The target is the copper-sensing two-component system response regulator CpxR, from Gammaproteobacteria.

Target sequence: MRRSHWSEQQQSSDNGSPTLEVDALSLNPGRQEASFDGQTLELTGTEFTLLYLLAQHLGQVVSREHLSQEVLGKRLTPFDRAIDMHISNLRRKLPERKDGHPWFKTLRGRGYLMVSAS

Starting minibinder sequence: SNEERLLKVTLKDFLEARKKLKEYKKNGDEDDLDDVIEIVVMFMSDKDHKKAAKIDDNKDFVKKMTKLNKKYYKLYLKVKAKKNQ

Co-folded model of the target and the binder:
Amino acid sequence: MRRSHWSEQQQSSDNGSPTLEVDALSLNPGRQEASFDGQTLELTGTEFTLLYLLAQHLGQVVSREHLSQEVLGKRLTPFDRAIDMHISNLRRKLPERKDGHPWFKTLRGRGYLMVSAS
Amino acid sequence: SNEERLLKVTLKDFLEARKKLKEYKKNGDEDDLDDVIEIVVMFMSDKDHKKAAKIDDNKDFVKKMTKLNKKYYKLYLKVKAKKNQ
Repeated sequence: MRRSHWSEQQQSSDNGSPTLEVDALSLNPGRQEASFDGQTLELTGTEFTLLYLLAQHLGQVVSREHLSQEVLGKRLTPFDRAIDMHISNLRRKLPERKDGHPWFKTLRGRGYLMVSAS
Repeated sequence: SNEERLLKVTLKDFLEARKKLKEYKKNGDEDDLDDVIEIVVMFMSDKDHKKAAKIDDNKDFVKKMTKLNKKYYKLYLKVKAKKNQ
């Protein structure tokens, strides 16, 4: 009997998450690697996941609640600063963009966005 | 290392963080606390960052930021004293 499990595995492989590119930043989820201008960035797994999620929603606000759930796997409480701490650390680790835009905007009461290259 | 991070900051950074912490305690303006986070992250160690990121109470978080600002200010002064010998 042919295994349907084998067919599902091939289908799942075809659905891999794409490499995303913003300015000189390249985010490869298959390797869990971020690079800027060809130089590998030393990000933690949490930092990579956060950066990738914001890049997926380039130019769109992602709520702190959504970020906490998807990146940290926990519900955001009103006084939880974990996402804000990780965003701040990402800003410190990312080189300046070649297009002169900031990487992130904080929208008070709404969340964070990665600034598009328009 | 502490020395490498502390070379990137100035006395003004510690004073600004202290000022923003006082203002936050007074009026609860979240922009002040965001500013404190940006400043203190510049000089905190990875170990301190991990501890701070787990805090889920505003009063405890403000207390931790105040403590870290004081800790690293003292270290900053020691680094500056060594360089001025």

Every structure here is a computed model of target and binder, and every binding outcome is a prediction from those models rather than a measurement.

## Ala53 to Phe

What happens when Ala53, in the binder's fourth helix, becomes Phe? The mutant ranks worse than the starting design, which remains the template, the best design so far. Ala53 only grazes target Asp80, Ala82, Met85 and His86, and with Phe the binder cannot be placed reliably. The ring may be too large for the space.

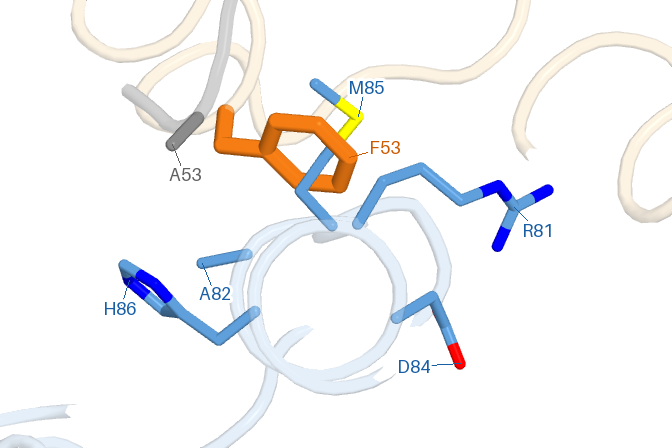
Ala53 to Phe overlaid on the template's pose, with the old side chain gray, the new one orange, and target Arg81, Ala82, Asp84, Met85 and His86 blue. The close-ups each come from a single predicted structure, whose polar contacts are dashed; some don't hold up in repeat predictions, and the text doesn't count them.

## Leu33 to Tyr

How does the binder fare with Leu33 to Tyr, in its third helix? Computed binding goes down. Leu33 rests against target Arg81, whereas the mutant has no trustworthy pose. An aromatic ring may fit here less easily than leucine.

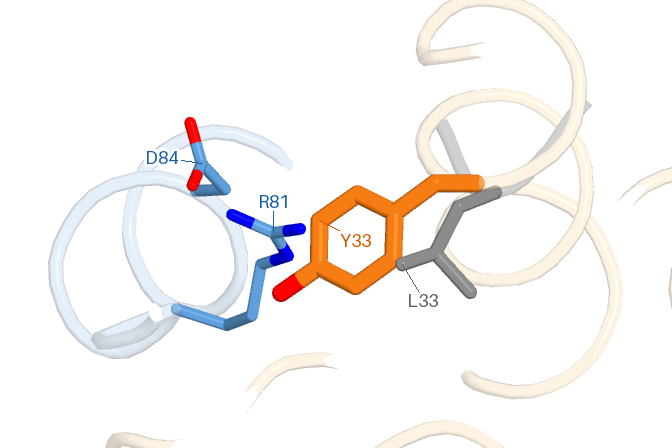
Leu33 to Tyr overlaid on the template's pose, beside target Arg81 and Asp84.

## Glu38 to Asp and Phe61 to Tyr

What if Glu38 to Asp in the binder's third helix accompanies Phe61 to Tyr in its fifth? The pair scores below the template. Glu38 hydrogen-bonds to target Ser88 and forms a salt bridge with Arg91, while Phe61 lies against target Arg81 and Met85. The mutant's placement is uncertain, and neither the shorter acid nor the added hydroxyl can be blamed alone.

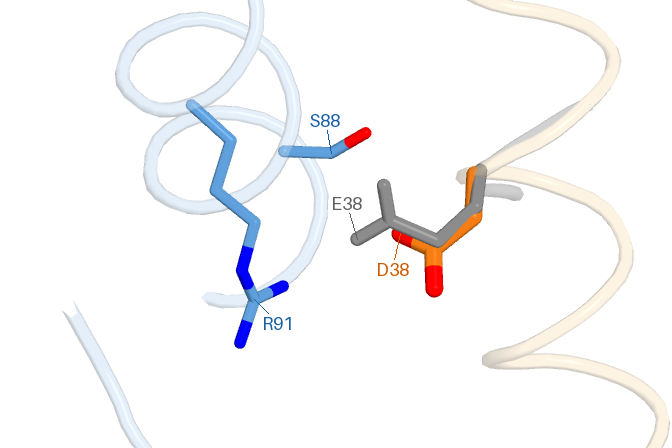
Glu38 to Asp overlaid on the template's pose, with target Ser88 and Arg91.

## His49 to Tyr

Does His49 to Tyr, in the binder's fourth helix, help or hurt? Predicted binding is weaker. His49 hydrogen-bonds to the backbone of target Met85 and nestles against Met85, His86 and Asn89. Tyr yields no dependable pose, perhaps because its longer side chain cannot reproduce that geometry.

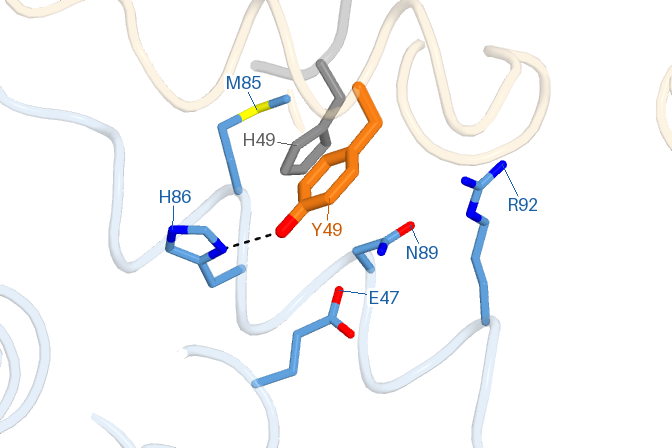
His49 to Tyr among target Glu47, Met85, His86, Asn89 and Arg92.

## Ile37 to Leu

What comes of Ile37 to Leu, in the binder's third helix? It ranks worse. Ile37 packs against target Met85, and Leu leaves the docking uncertain. The two are equal in size but branch differently, which suggests that shape matters here.

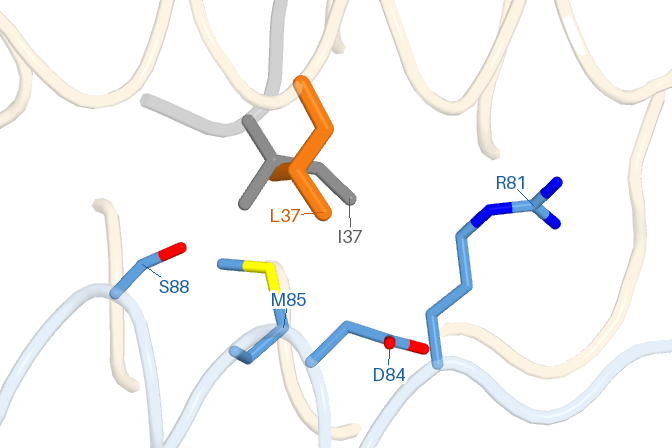
Ile37 to Leu with target Arg81, Asp84, Met85 and Ser88.

## Asp34 to Leu and Tyr72 to Asp

How do Asp34 to Leu in the binder's third helix and Tyr72 to Asp in its fifth act together? They are predicted to destabilize the complex. Asp34 forms a salt bridge with target Arg108, while Tyr72 has no lasting contact with the target. The mutant cannot be positioned with confidence. Losing the charge pair is a plausible cause, but replacing Tyr72 could also disturb the binder's own fold.

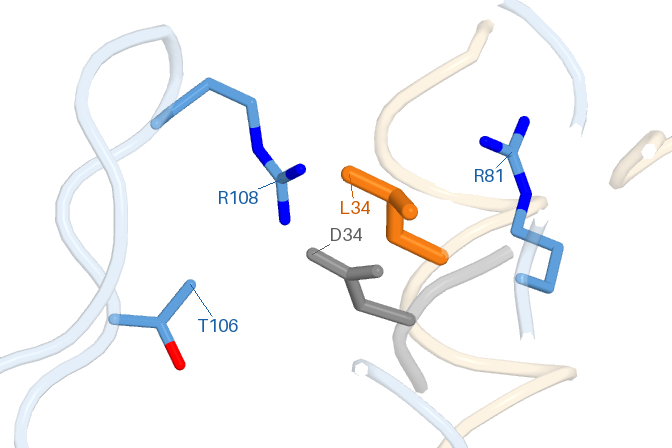
Asp34 to Leu overlaid on the template's pose, near target Arg81, Thr106 and Arg108.

## Asp56 to Ser

What does Asp56 to Ser do in a binder loop? Computed binding goes up, and this mutant becomes the template. Asp56 brushes target Thr77, Phe79 and Asp80, and Ser still brushes the last two. With no new contact to explain the gain, a reasonable inference is that removing a negative charge near Asp80 relieves repulsion.

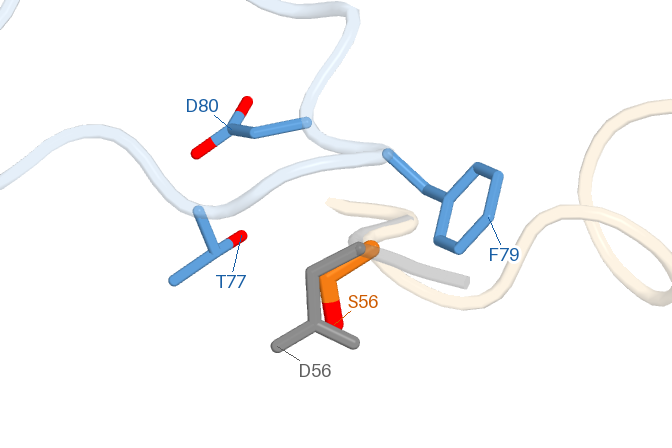
Asp56 to Ser beside target Thr77, Phe79 and Asp80.

## Ser56 to Thr

And if that loop residue goes from Ser56 to Thr? The ranking is about level, so Ser stays. Thr keeps the faint contacts with target Phe79 and Asp80 and adds one with Pro78, but its extra methyl group seems to matter little.

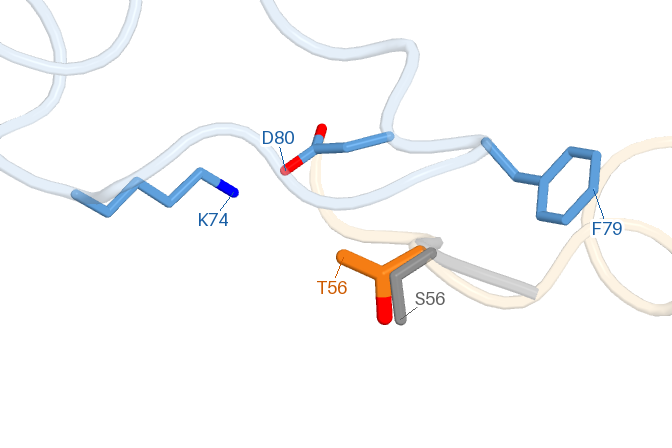
Ser56 to Thr with target Lys74, Phe79 and Asp80.

## Asn58 to Glu

Which way does Asn58 to Glu, in the binder's fifth helix, move the prediction? The mutant scores above the template and replaces it. Asn58 packs against target Phe79 and hydrogen-bonds to Arg81. Glu keeps only the packing, but binder Leu33 and Phe61 now also close against Phe79. That fuller enclosure of the ring may explain the gain. A negative charge may also suit nearby Arg81, although Glu58 forms no salt bridge.

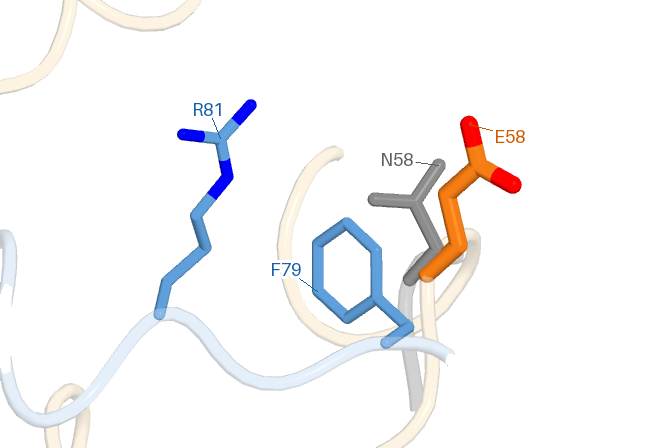
Asn58 to Glu beside target Phe79 and Arg81.

## Tyr24 to Val

What is the effect of Tyr24 to Val, in the binder's second helix? Predicted binding is far weaker. Tyr24 only skims target Phe79, and Val makes no consistent contact. Elsewhere, binder Glu30 loses its salt bridge to target Arg81, and binder Leu33 loses its packing against Phe79. The large ring may therefore brace the residues that meet the target.

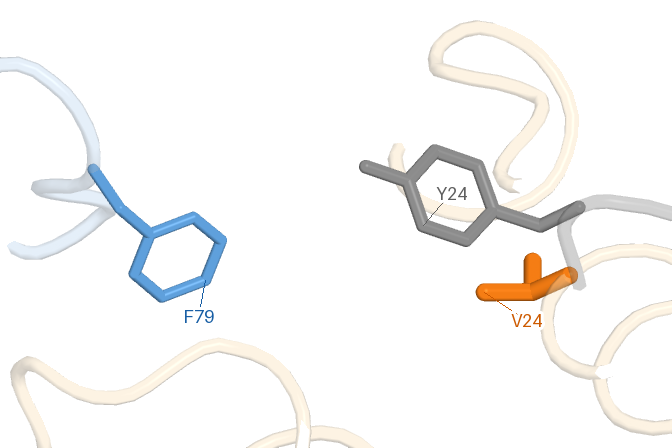
Tyr24 to Val near target Phe79.

## Ala53 to Val

How does the binder's fourth helix take Ala53 to Val? The change is predicted to stabilize the complex and is carried forward. In the template Ala53 packs only against target Met85, whereas Val reaches Ala82 and His86 as well. Given the earlier Phe result, this space appears to suit a modest hydrophobic group.

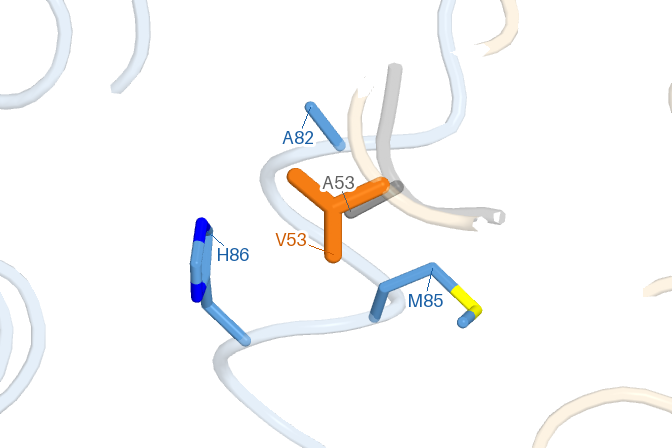
Ala53 to Val with target Ala82, Met85 and His86.

## Arg5 to Asp

What follows from Arg5 to Asp, a charge reversal in the binder's first helix? The mutant ranks worse, so Arg stays. Arg5 sits close to the like charge of target Arg92, and Asp turns that encounter into a salt bridge. The contacts do not explain the loss, a reminder that a new charge pair guarantees nothing.

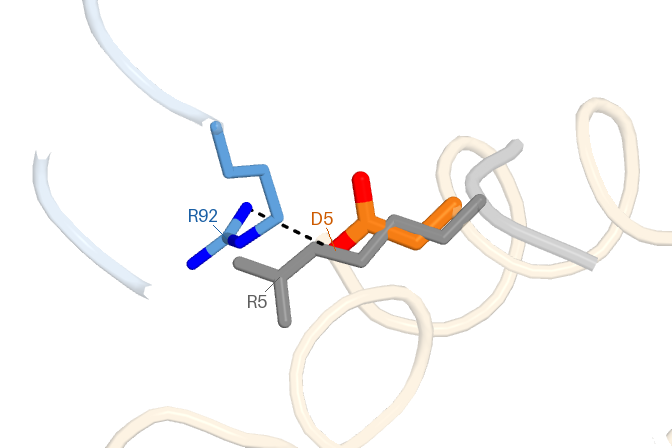
Arg5 to Asp beside target Arg92.

## Leu33 to Phe

Where does Leu33 to Phe, in the binder's third helix, land? It scores below the template. Both side chains lie against target Phe79 and Arg81, and the mutant even adds a backbone hydrogen bond between binder Met44 and target Arg92. These contacts leave the drop unexplained, though both aromatic residues tried here trail Leu.

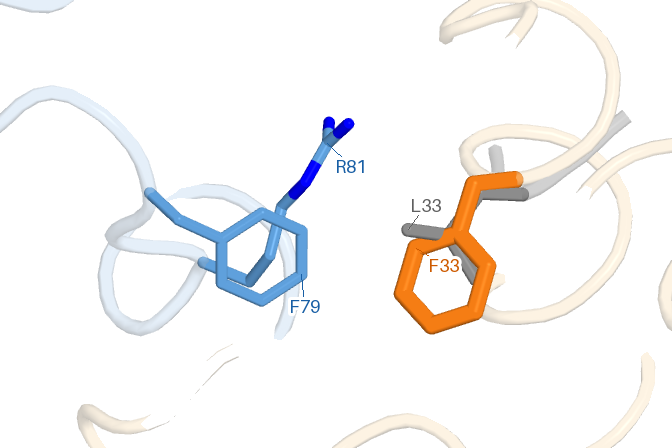
Leu33 to Phe with target Phe79 and Arg81.

## Glu58 to Leu

What about Glu58 to Leu, in the binder's fifth helix? Computed binding goes down sharply. Glu58 leans on target Phe79, and with Leu no reliable arrangement emerges. Since Asn and Glu both support a pose, this position may need polarity despite its aromatic neighbor.

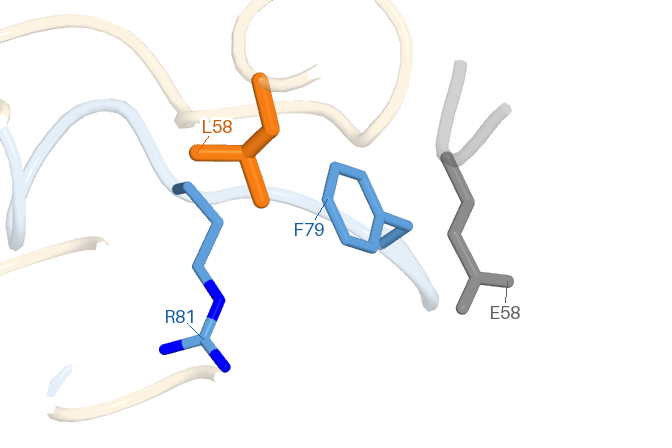
Glu58 to Leu overlaid on the template's pose, near target Phe79 and Arg81.

## Glu38 to Asp and Val62 to Ile

What results when Glu38 to Asp in the binder's third helix joins Val62 to Ile in its fifth? Predicted binding is stronger, and both changes enter the template. By this stage Glu38 makes only glancing contact with target Ser88 and Arg91, and Asp restores the hydrogen bond and the salt bridge. Neither Val62 nor Ile62 steadily touches the target. The shorter acid is the visible explanation, but Ile could help within the binder, and neither change is tested alone.

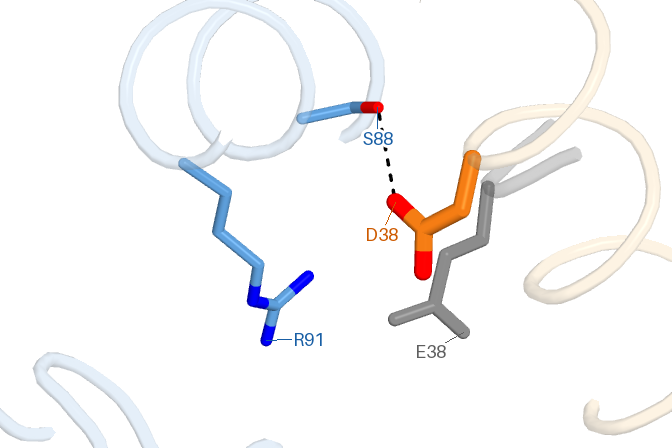
Glu38 to Asp beside target Ser88 and Arg91.

## Met42 to Asn

How does the prediction respond to Met42 to Asn, in the binder's third helix? Computed binding is essentially unchanged, and Met is kept. Either side chain just grazes target Arg92, suggesting a peripheral position.

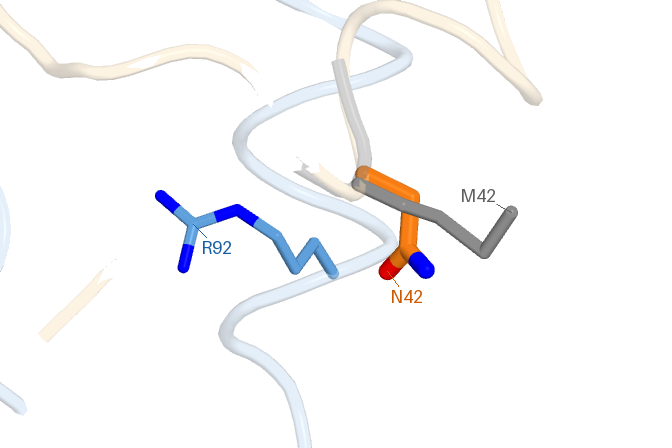
Met42 to Asn near target Arg92.

## Ser56 to Thr on the current template

What does Ser56 to Thr do in the binder's loop now? It again ranks about the same, and Ser remains. Ser lightly touches target Phe79, and Thr also brushes Thr77, while binder Val53 loses its packing against target Ala82. Either small, neutral side chain seems acceptable.

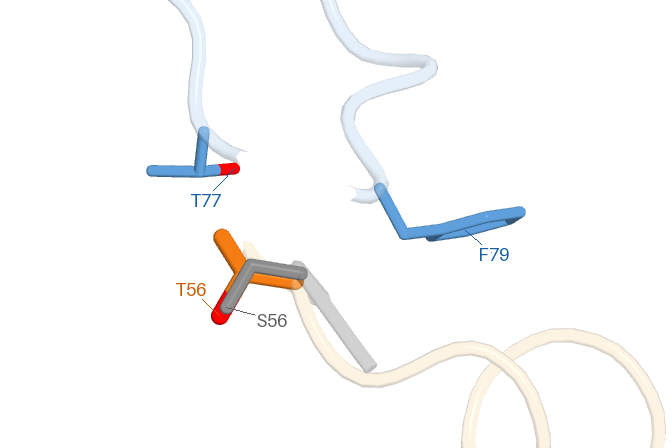
Ser56 to Thr with target Thr77 and Phe79.

## Glu58 to Met

How does Glu58 to Met, in the binder's fifth helix, compare? It is predicted to destabilize the complex, so Glu stays. Met still meets target Phe79, but binder Leu33 and Phe61 no longer pack against that ring, nor binder Val53 against target Ala82. Together with the Leu result, this suggests that a hydrophobic residue here unsettles the surrounding fit.

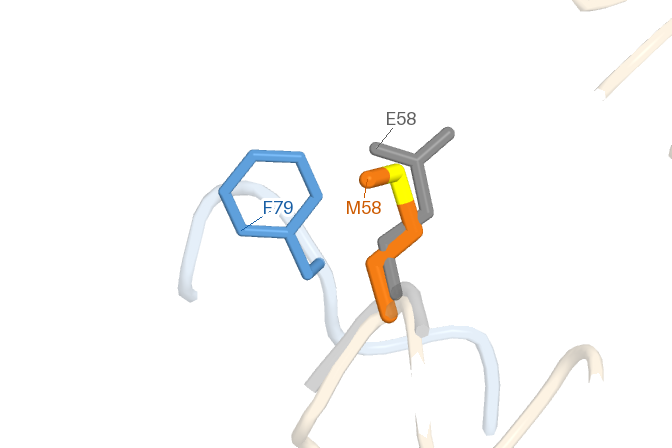
Glu58 to Met beside target Phe79.

## The resulting design

The best design comes from the mutant pairing Glu38 to Asp with Val62 to Ile, and it also carries Ala53 to Val, Asp56 to Ser and Asn58 to Glu. It ranks far better than the start, and its interface is modeled with confidence.

Final sequence: SNEERLLKVTLKDFLEARKKLKEYKKNGDEDDLDDVIDIVVMFMSDKDHKKAVKISDEKDFIKKMTKLNKKYYKLYLKVKAKKNQ

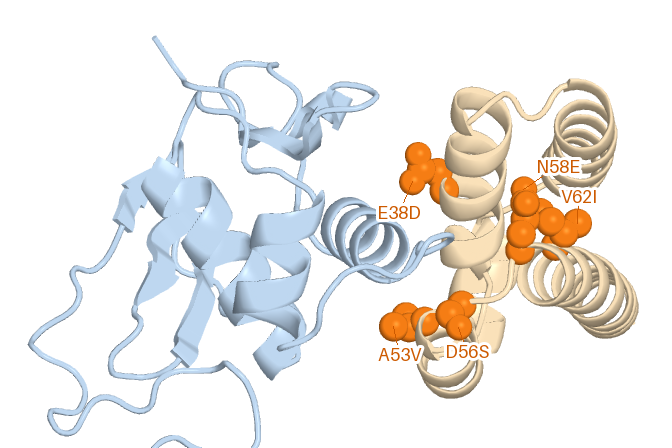
The whole final complex, with the target pale blue, the binder pale orange and the side chains that differ from the start as orange spheres.

## What this target wants

The predictions favor closely fitted packing around target Met85, supplied by binder Ile37, Val41, Met44, Val53 and Phe61, with His49 adding a hydrogen bond to the target backbone. Next to this patch, target Phe79 is enclosed by binder Leu33, Glu58 and Phe61, apparently with support from Tyr24.

Around that core, the favored design sets acids against the target's arginines: binder Glu30 and Asp34 pair with Arg81, Asp31 and Asp34 with Arg108, Asp38 with Arg91, and Asp46 with Arg92. Near target Asp80, however, binder position 56 is predicted to do better with neutral Ser or Thr than with Asp.

On the binder, the predictions argue against aromatic rings at 33 and 53, Leu at 37, Tyr at 49, Asp at 5 and Met at 58. The largest predicted losses come from Leu at 58 and from shrinking Tyr24 to Val.